# Mutating a Minibinder Against a Restriction Endonuclease

The target is a restriction endonuclease from Bacillota, and the sequence shown may be one domain of it.

Target sequence: MFIPVIDTVLEMNPTEFEKYALQILQNHIKGLNNVKFIHNKVVEAYDGNYQLDGYIEFEVMGVLYKTIVECKHYKYPISREIVQKVYDNLRAIGAQKGIVVSTSNFQSGAIDYAKAHGIALIQMTETEEIFYTRCHYSVVVNHPYVPRNGGEPYIGVMIGRGKDGVGVTCSYLSTLSDALEKFLLPSE

Starting minibinder sequence: GPTFDFPADEEKARKTFERMLEEVYRDLKEKGASDEDIEDAIRFLLSIFEQVLEIIREDKRKQ

Backbone model:
Amino acid sequence: MFIPVIDTVLEMNPTEFEKYALQILQNHIKGLNNVKFIHNKVVEAYDGNYQLDGYIEFEVMGVLYKTIVECKHYKYPISREIVQKVYDNLRAIGAQKGIVVSTSNFQSGAIDYAKAHGIALIQMTETEEIFYTRCHYSVVVNHPYVPRNGGEPYIGVMIGRGKDGVGVTCSYLSTLSDALEKFLLPSE
Amino acid sequence: GPTFDFPADEEKARKTFERMLEEVYRDLKEKGASDEDIEDAIRFLLSIFEQVLEIIREDKRKQ
């Protein structure tokens, strides 16, 4: 008997998507010790309060690293301006890196800006054609966030630019990739 | 984990994508993913590649 999935990415409200995205990120960085994931973090700064969709904190060699997460459950392409806001928040609260997790694609200007400013762009859904198929056949019968046997085979793609700003790079977030852990860690 | 570099040339980008699909398929099979999970991953990657192609085409229109 087939039981329909009720918690697909596109059927989630924005708050549900934020929680889902954070759980997925957490599952893909288990190699880091003492990692804290906080949904709806409010940070006081000298120029006001900042409410962050997600906040990641961990320690490496006694140094505390902070990464902010912005989640966009959104039908329109993610613009450069959205990534600029993330960078402004990052600077205001003293975080080192940012992540934008989106249900939609990223404009080329957003990709260029993110590459320049230490911001990862992760897409967690497909085009309209692939999305329809994924929604009907991506059935997690027992729990929408429970990994299948062997874990989630695929949850998203980190999208960026090539070395000289030409072309596109893709690093997918799965059992095949440590790209997210490498992104979160300080550069050598 | 592999990162795939798609050059600003559609034919070369398609060859890179084919290599990406083979690597994803092989790794997921080796890790015991079901055929359904692998199919879902491939369909998602197809949607990503369509976006990669659009970026490449947009970049050429700006040149």
């Amino acid at each position: 008997m087939f039981i329909p999935v009720i918690d697909t990415v596109l059927e989630m409200n924005p708050t549900e998507f934020e929680k889902y995205a954070l759980q997925i990120l957490q599952n893909h960085i288990k190699g880091l010790n003492n990692v804290k994931f906080i949904h709806n973090k409010v940070v006081e700064a000298y120029d006001g309060n900042y409410q962050l969709d997600g906040y990641i904190e961990f320690e490496v060699m006694g140094v505390l690293y902070k990464t902010i997460v912005e989640c966009k459950h959104y039908k329109y392409p993610i613009s450069r301006e959205i990534v600029q806001k993330v960078y402004d928040n990052l600077r205001a609260i003293g975080a080192q890196k940012g992540i934008v997790v989106s249900t939609s694609n990223f404009q080329s200007g957003a990709i260029d800006y993110a590459k320049a400013h230490g911001i990862a762009l992760i897409q967690m859904t497909e085009t309209e054609e692939i999305f329809y198929t994924r929604c009907h056949y991506s059935v997690v019968v027992n729990h929408p966030y429970v990994p299948r046997n062997g874990g989630e085979p695929y949850i998203g793609v980190m999208i960026g630019r090539g070395k000289d700003g030409v072309g596109v790079t893709c690093s997918y977030l799965s059992t095949l990739s440590d790209a997210l852990e490498k992104f979160l860690l300080p550069s050598e | 984990g592999p990162t795939f570099d798609f050059p600003a040339d559609e034919e070369k980008a398609r060859k890179t994508f084919e290599r990406m699909l083979e690597e994803v398929y092989r790794d997921l099979k080796e890790k015991g993913a079901s055929d359904e999970d692998i199919e879902d991953a491939i369909r998602f990657l197809l949607s990503i590649f369509e976006q990669v192609l659009e970026i490449i085409r947009e970049d050429k229109r700006k040149q």

Every structure and every binding effect in this document is inferred by computation, not observed in an experiment.

## A33S/D37Q/Q51N

What happens when three polar adjustments arrive together? The starting design is the baseline. Its A33, in a loop, has no lasting contact with the target. On helix 2, D37 packs against the target's R148 and forms a salt bridge with it, while Q51 packs on the target's N105 and hydrogen-bonds to its Q123.

The mutant is predicted to strengthen binding, so it becomes the baseline. Yet the contacts don't account for this. The binder shifts, S33 and Q37 only graze the target around G151, and N51 keeps N105 but not the hydrogen bond to Q123. The salt bridge is gone too. With three mutations at once, none can claim the gain.

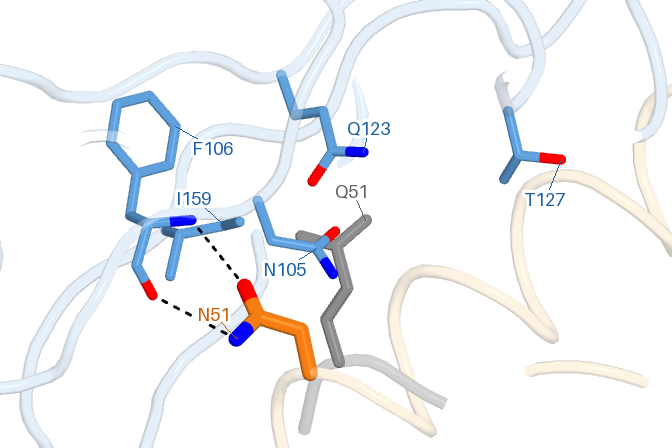
Close-up of Q51N, with the old side chain in gray, the new one in orange and the target's N105, F106, Q123, T127 and I159 in blue. Only one of the repeated predictions is pictured each time, with dashes for its possible hydrogen bonds; the text counts only contacts that most of the models share.

## F44E/E58L/D59N

Can helix 2 trade a greasy residue for a charged one, and charged residues for uncharged ones? F44 lies against a broad patch of the target: M124, T125, E126, Y154, G156 and V157. Near the helix's end, E58 packs on the target's S108, and D59 makes a salt bridge with the target's R161.

By the score, this mutant is far inferior, and the baseline stays. No reliable placement emerges for the new side chains, so their contacts can't be read. Putting a negative charge where an aromatic ring sat, close to the target's own E126, is a likely problem. Losing the charge opposite R161 may be another, and the trial can't separate them.

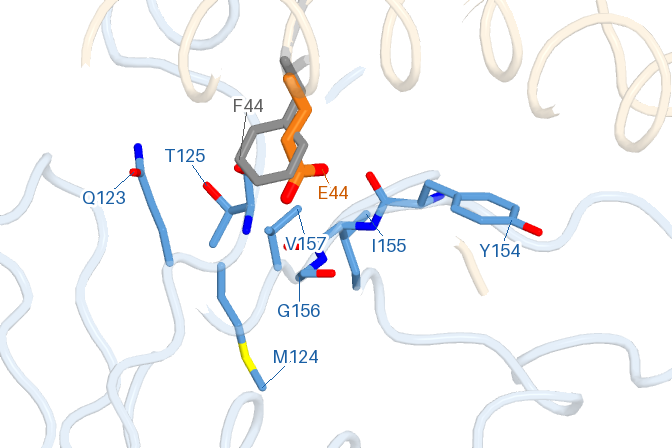
Close-up of F44E, with the mutant laid onto the earlier design's pose and the target's Q123, M124, T125, Y154, I155, G156 and V157 drawn.

## I55V

How much does one small trim matter in a greasy spot? I55, on helix 2, packs against the target's S108, I111 and V168. Valine has the same character but is slightly smaller.

Hardly at all, it seems: the mutant scores level with the baseline, which is retained. The pose moves, but V55 still packs on the same three target residues. Valine is probably similar enough in size and greasiness to do the same job.

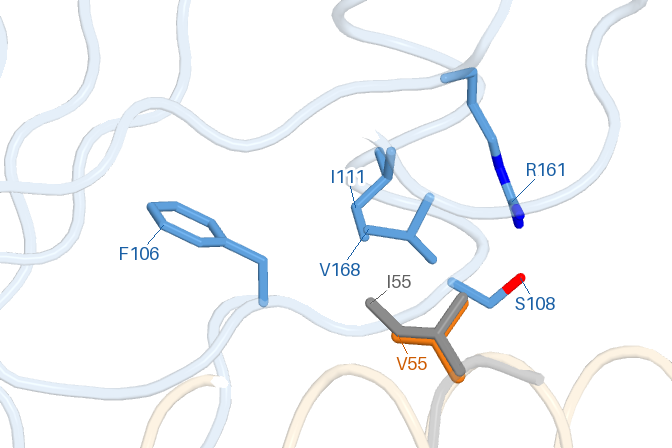
Close-up of I55V, with the target's F106, S108, I111, R161 and V168 drawn.

## N51F/I55N

Suppose the polar and greasy residues on this stretch of helix 2 are exchanged, roughly speaking. N51 packs on the target's N105, and I55 fills its place beside S108, I111 and V168. Does the interface tolerate a large ring at 51 and a polar amide at 55?

The prediction is a severe weakening of binding, and the baseline stands. Neither new side chain gets a trustworthy position. A polar residue facing the target's I111 and V168 is a plausible culprit, but the bulky F51 could be equally to blame.

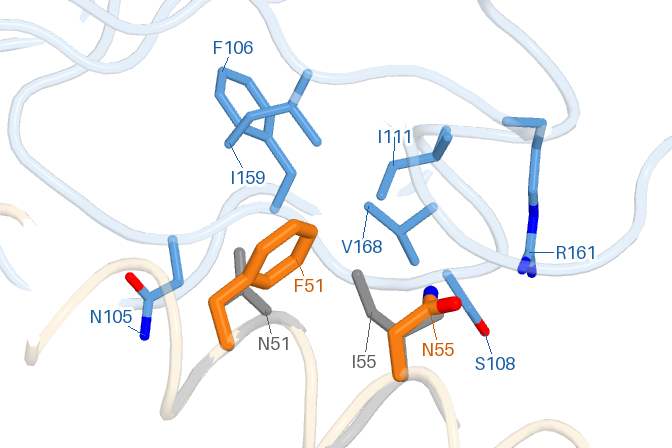
Close-up of N51F and I55N, with the mutant laid onto the earlier design's pose and the target's N105, F106, S108, I111, I159, R161 and V168 drawn.

## D27S

What is a charge worth at the rim? D27 sits on helix 1 and makes only slight contact with the target's L176. Serine is smaller and uncharged.

Worth little here: the mutant is about equal to the baseline, which is kept. S27 still meets L176 only lightly, although the pose shifts. A residue that contributes so little contact probably has little to lose.

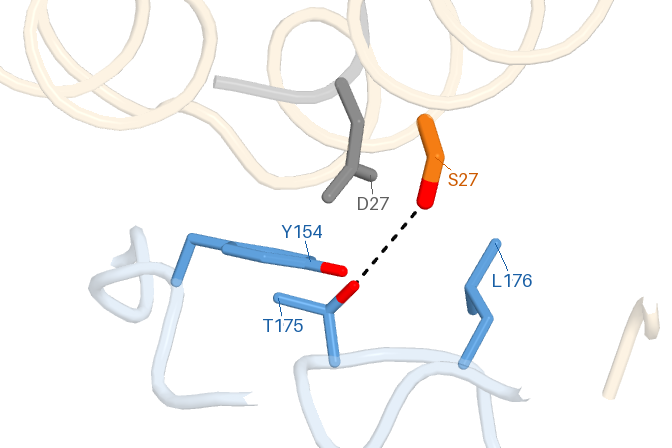
Close-up of D27S, with the target's Y154, T175 and L176 drawn.

## G1R

Could the very first residue reach out and help? G1, in the loop that opens the chain, lightly touches the target's Y172, L176 and S177. Arginine brings length and a positive charge.

This mutant is inferior by the score, and the baseline is unchanged. R1 finds no lasting partner on the target. Elsewhere, the shifted binder gains contacts: R14 packs on and hydrogen-bonds to the target's H136, and L21 packs on its Y137. Those gains sit oddly beside a weaker prediction, and the contacts don't resolve the puzzle.

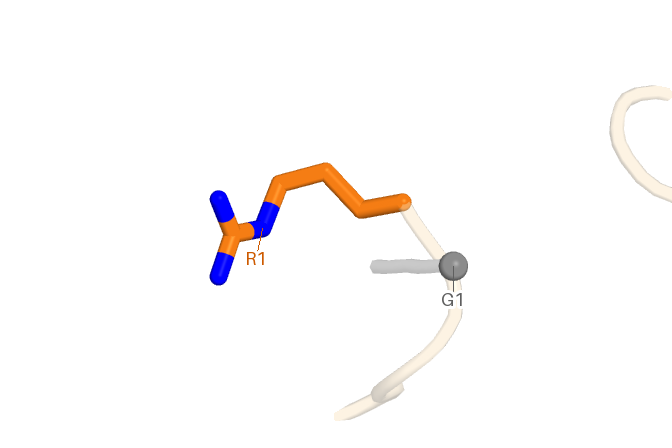
Close-up of G1R, with the old binder laid onto the new pose and no target residue near enough to be drawn.

## F6L/K31E/A41I

Three regions change at once; which would you watch? F6, on the binder's strand, shares a backbone hydrogen bond with the target's V168 and packs on V168 and C170. K31, on helix 1, skims the target's G150, G151, E152 and T175. A41, on helix 2, makes slight contact with the target's Y154.

Together they are predicted to weaken binding, so the baseline remains. L6 keeps the backbone bond but loses the packing. Meanwhile E31 hydrogen-bonds to the target's T175 and packs on L176, and I41 packs on Y154. Losing the aromatic ring at 6 may outweigh these gains, though the mutations aren't tested apart here.

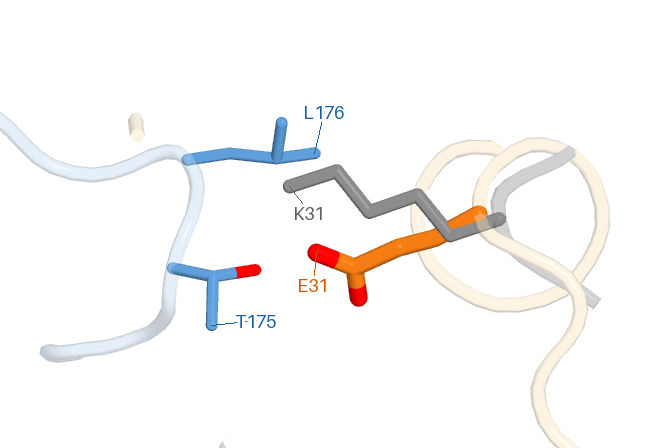
Close-up of K31E, with the old binder laid onto the new pose and the target's T175 and L176 drawn.

## I48F

If greasy is good, is bigger and greasier better? I48, in the middle of helix 2, packs on the target's Q123 and V157. Phenylalanine keeps the greasy character and adds a ring.

Not at this position: the mutant is predicted to bind less well than the baseline, which carries on. The new ring has no dependable placement, so its contacts remain unknown. The likeliest reason is size, since both residues are nonpolar.

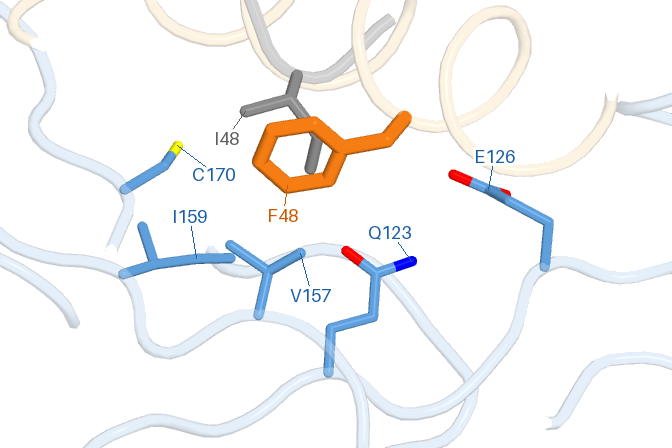
Close-up of I48F, with the target's Q123, E126, V157, I159 and C170 drawn.

## F6Y

What does a single hydroxyl group do on the binder's strand? In the baseline, F6 pairs with the target's V168 through the backbone and packs on V168 and C170. Tyrosine keeps the ring and adds a polar tip.

Binding is predicted to strengthen, and Y6 joins the baseline. The backbone pairing with V168 survives, as does the packing on C170, though packing on V168 is no longer seen. As the binder resettles, F44 and I48 both come to pack on the target's Y172, and the backbone of N51 hydrogen-bonds to N105. The gain may come partly from these new contacts, with the ring at position 6 preserved.

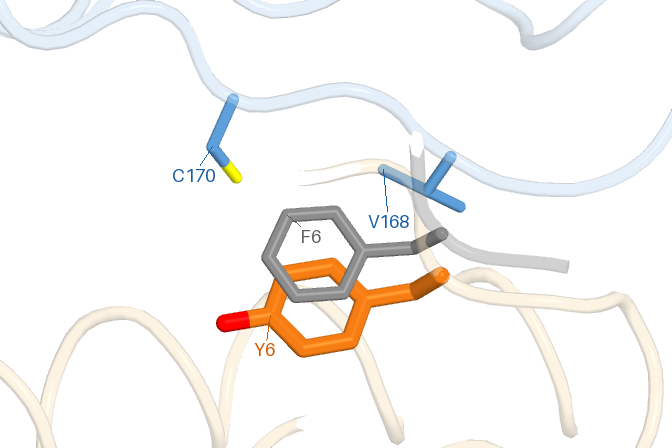
Close-up of F6Y, with the target's V168 and C170 drawn.

## D40A

Does a charge matter if it touches nothing? D40 lies on helix 2, and in the current baseline it has no lasting contact with the target. Alanine removes the charge and most of the side chain.

The score barely notices, and the baseline keeps its D40. A40 has no lasting contact either. With no partner to lose, an unchanged prediction is what one would expect.

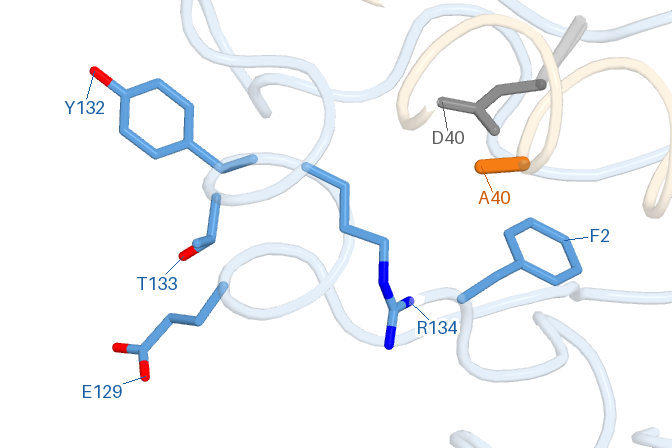
Close-up of D40A, with the target's F2, E129, Y132, T133 and R134 drawn.

## I55M

Position 55 accepts valine; will it accept methionine? I55 now packs on the target's N105, S108, I111 and V168. Methionine is also nonpolar, but it is longer, more flexible and unbranched.

The mutant is far inferior by the score, and the baseline holds. M55 can't be placed with confidence. Since greasiness is retained, the shape of the side chain is the likelier trouble: the compact, branched isoleucine and valine both fare much better here.

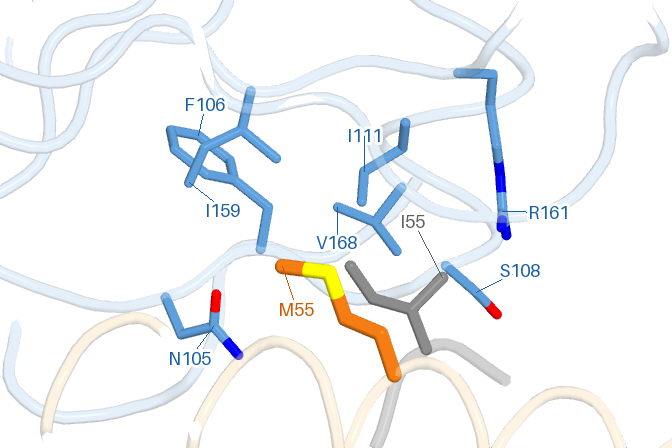
Close-up of I55M, with the target's N105, F106, S108, I111, I159, R161 and V168 drawn.

## Y6W/A8P/E58L

Can the ring at position 6 grow again, while two other sites change? Y6 shares a backbone hydrogen bond with the target's V168 and packs on C170. A8, in a loop, lightly meets the target's G167. E58, on helix 2, packs on the target's Q107 and S108, and its side chain hydrogen-bonds to the backbone of S108.

A large predicted loss of binding follows, leaving the baseline as it was. None of the three new side chains has a reliable pose. Leucine can't replace the hydrogen bond made by E58, which is one plausible cost. Bulky W6 and rigid P8 remain suspects as well.

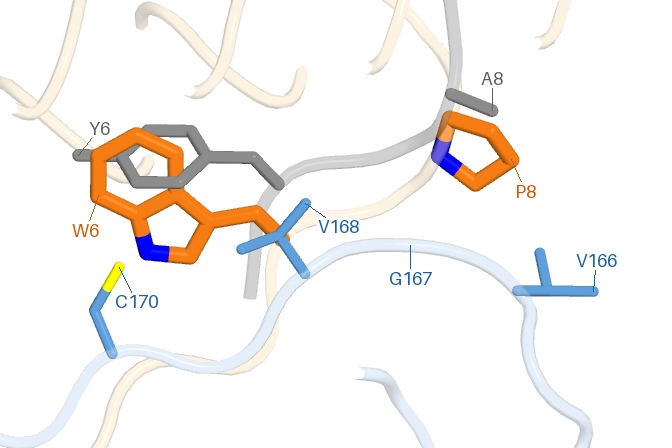
Close-up of Y6W and A8P, with the target's V166, G167, V168 and C170 drawn.

## L28Q

Should a greasy residue with almost nothing to hold be made polar? L28, on helix 1, has only a faint contact with the target's Y137. Glutamine is similar in length but polar.

The mutant is superior by the score and becomes the baseline. Q28 makes a similarly faint contact, now with the target's V139. So little contact can't explain the gain. Perhaps a polar side chain simply suits a place where the leucine was barely buried against the target.

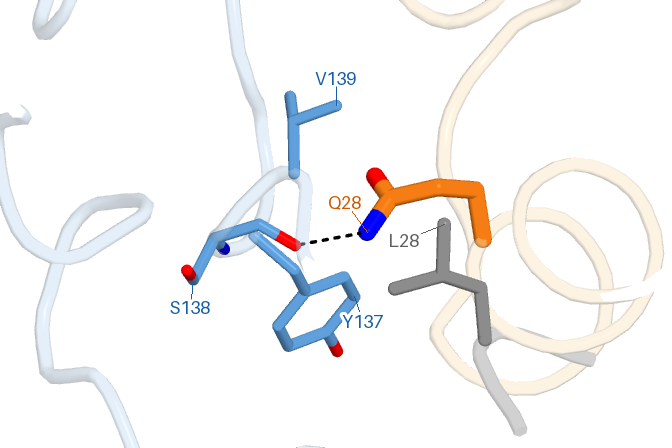
Close-up of L28Q, with the target's Y137, S138 and V139 drawn.

## F4M/K31L

What if the strand loses a ring while helix 1 swaps a charge for grease? F4 shares a backbone hydrogen bond with the target's C170 and packs on Y172. K31 only skims the target's Y145.

This pair is predicted to strengthen binding, and both mutations enter the baseline. M4 keeps the backbone bond to C170, though its packing on Y172 disappears. L31 now packs on the target's V139, a sensible match of two nonpolar side chains. That contact may drive the gain, but the two mutations are never tried separately.

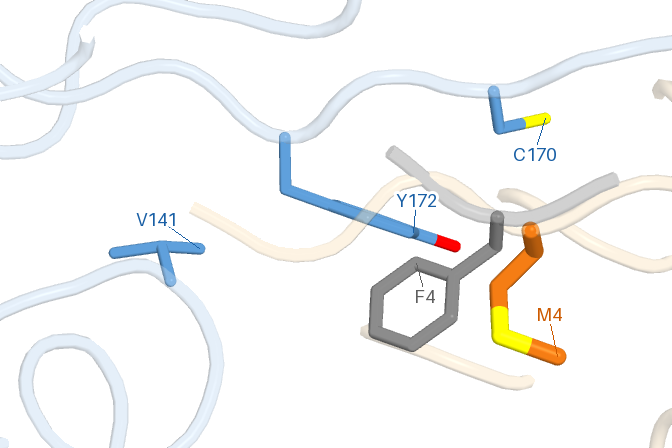
Close-up of F4M, with the target's V141, C170 and Y172 drawn.

## E39A

Can a residue away from the target still matter? E39, on helix 2, has no lasting contact with it. Alanine removes its charge and shortens it.

Binding is predicted to weaken, so E39 stays in the baseline. A39 touches nothing either, but the pose shifts: the binder's P2 leaves the target's V141 and packs on Y154 instead. Whether that exchange causes the drop is unclear, and the direct contacts offer no answer.

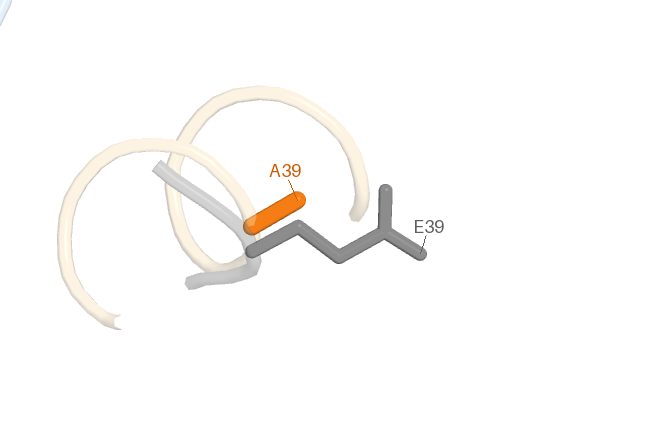
Close-up of E39A, with no target residue near enough to be drawn.

## G32W

Is an empty spot an invitation to add bulk? G32 sits in the loop between the helices and has no lasting contact with the target. Tryptophan is the largest side chain available.

By the score the mutant is inferior, and the baseline goes on unchanged. W32 finds no lasting contact for all its size. The pose shifts, Y6 gains packing on the target's V168, and two contacts vanish: P2 with V141 and D40 with R134. The bulk probably disturbs the fit without earning anything in return.

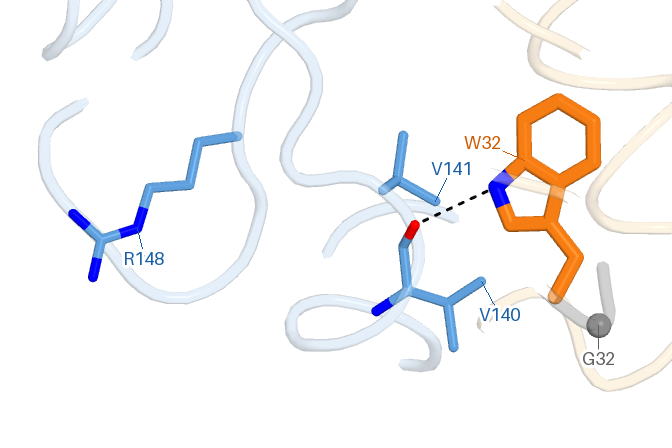
Close-up of G32W, with the target's V140, V141 and R148 drawn.

## E22A/D40A/I56L

Now two charges go and one greasy residue changes shape. What is at stake? E22, on helix 1, has no lasting contact with the target. D40 now packs on the target's R134, and I56, on helix 2, lightly touches V168.

The combination is predicted to weaken binding, and the baseline survives. A22 and A40 make no lasting contact, while L56 packs on the target's G167 and V168. F44 gains T125, but P2 loses V141. Removing the negative charge of D40 beside the positive R134 may cost something, yet the three mutations can't be told apart here.

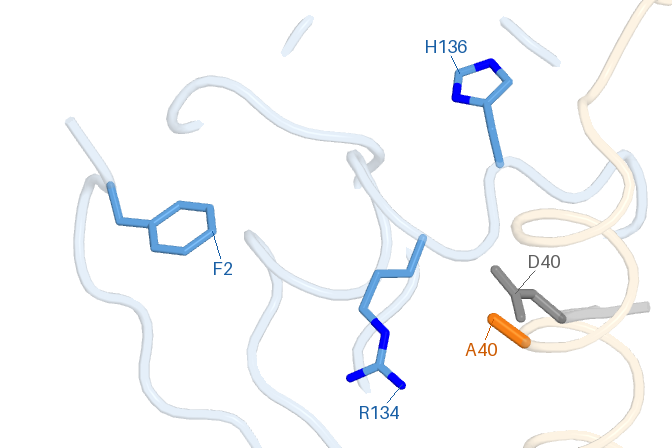
Close-up of D40A, with the target's F2, R134 and H136 drawn.

## I56L

And what does the last of those three do alone? I56 has only its light contact with the target's V168. Leucine is the same size, branched differently.

It leaves the prediction essentially where it was, so the baseline keeps I56. L56 again packs on the target's G167 and V168, while P2 loses V141 and D40 loses R134. Gains and losses may roughly cancel. It also follows that I56L alone doesn't explain the weaker triple mutant.

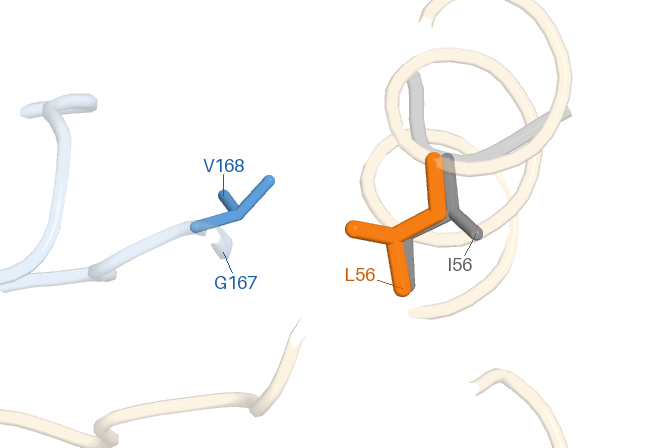
Close-up of I56L, with the target's G167 and V168 drawn.

## The final design

The last baseline is the best design overall. It carries A33S, D37Q, Q51N, F6Y, L28Q, F4M and K31L, and it is predicted to bind far more strongly than the starting design.

Final minibinder sequence: GPTMDYPADEEKARKTFERMLEEVYRDQKELGSSDEQIEDAIRFLLSIFENVLEIIREDKRKQ

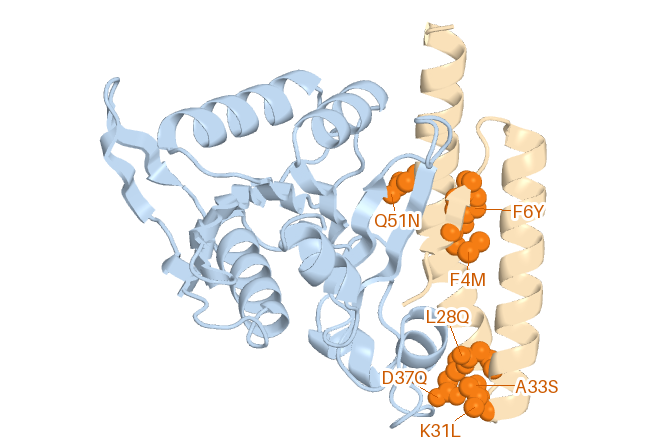
The whole final complex, with the target in pale blue, the binder in pale orange and the side chains that differ from the start as orange spheres.

## What this target wants from a binder

Which positions carry the interface? In the final model, the strand pairs its backbone with the target: P2 with Y172, M4 with C170 and Y6 with V168. Position 6 favors an aromatic ring of moderate size. Tyrosine is predicted to be better than phenylalanine, while leucine and tryptophan appear only in weaker combinations.

Helix 2 supplies the greasy face, through F44, L45, I48, V52 and I55. The predictions favor compact, branched side chains at 55, where isoleucine and valine are equals and methionine fails badly. They also favor isoleucine over phenylalanine at 48. Charge at 44 and a polar residue at 55 look unwise, though both were tried only in company.

At the end of that helix, the target offers S108 and the positive R161. Acidic E58 and D59 suit them, and both mutants carrying E58L score far worse, always alongside other mutations. N51 bonds to the target's N105 and Q123, and a bulky ring there looks risky on similar, shared evidence.

On helix 1, the predictions favor polar Q28 and, less certainly, greasy L31 against V139. Positions 27 and 56 tolerate the modest swaps tried, as did 40 when changed alone. But freedom from contact is no license to change: R1, A39 and W32 all weaken the predicted binding without touching the target lastingly. Fill greasy spots with side chains that fit, keep acids near R161, and avoid bulk that has nothing to hold.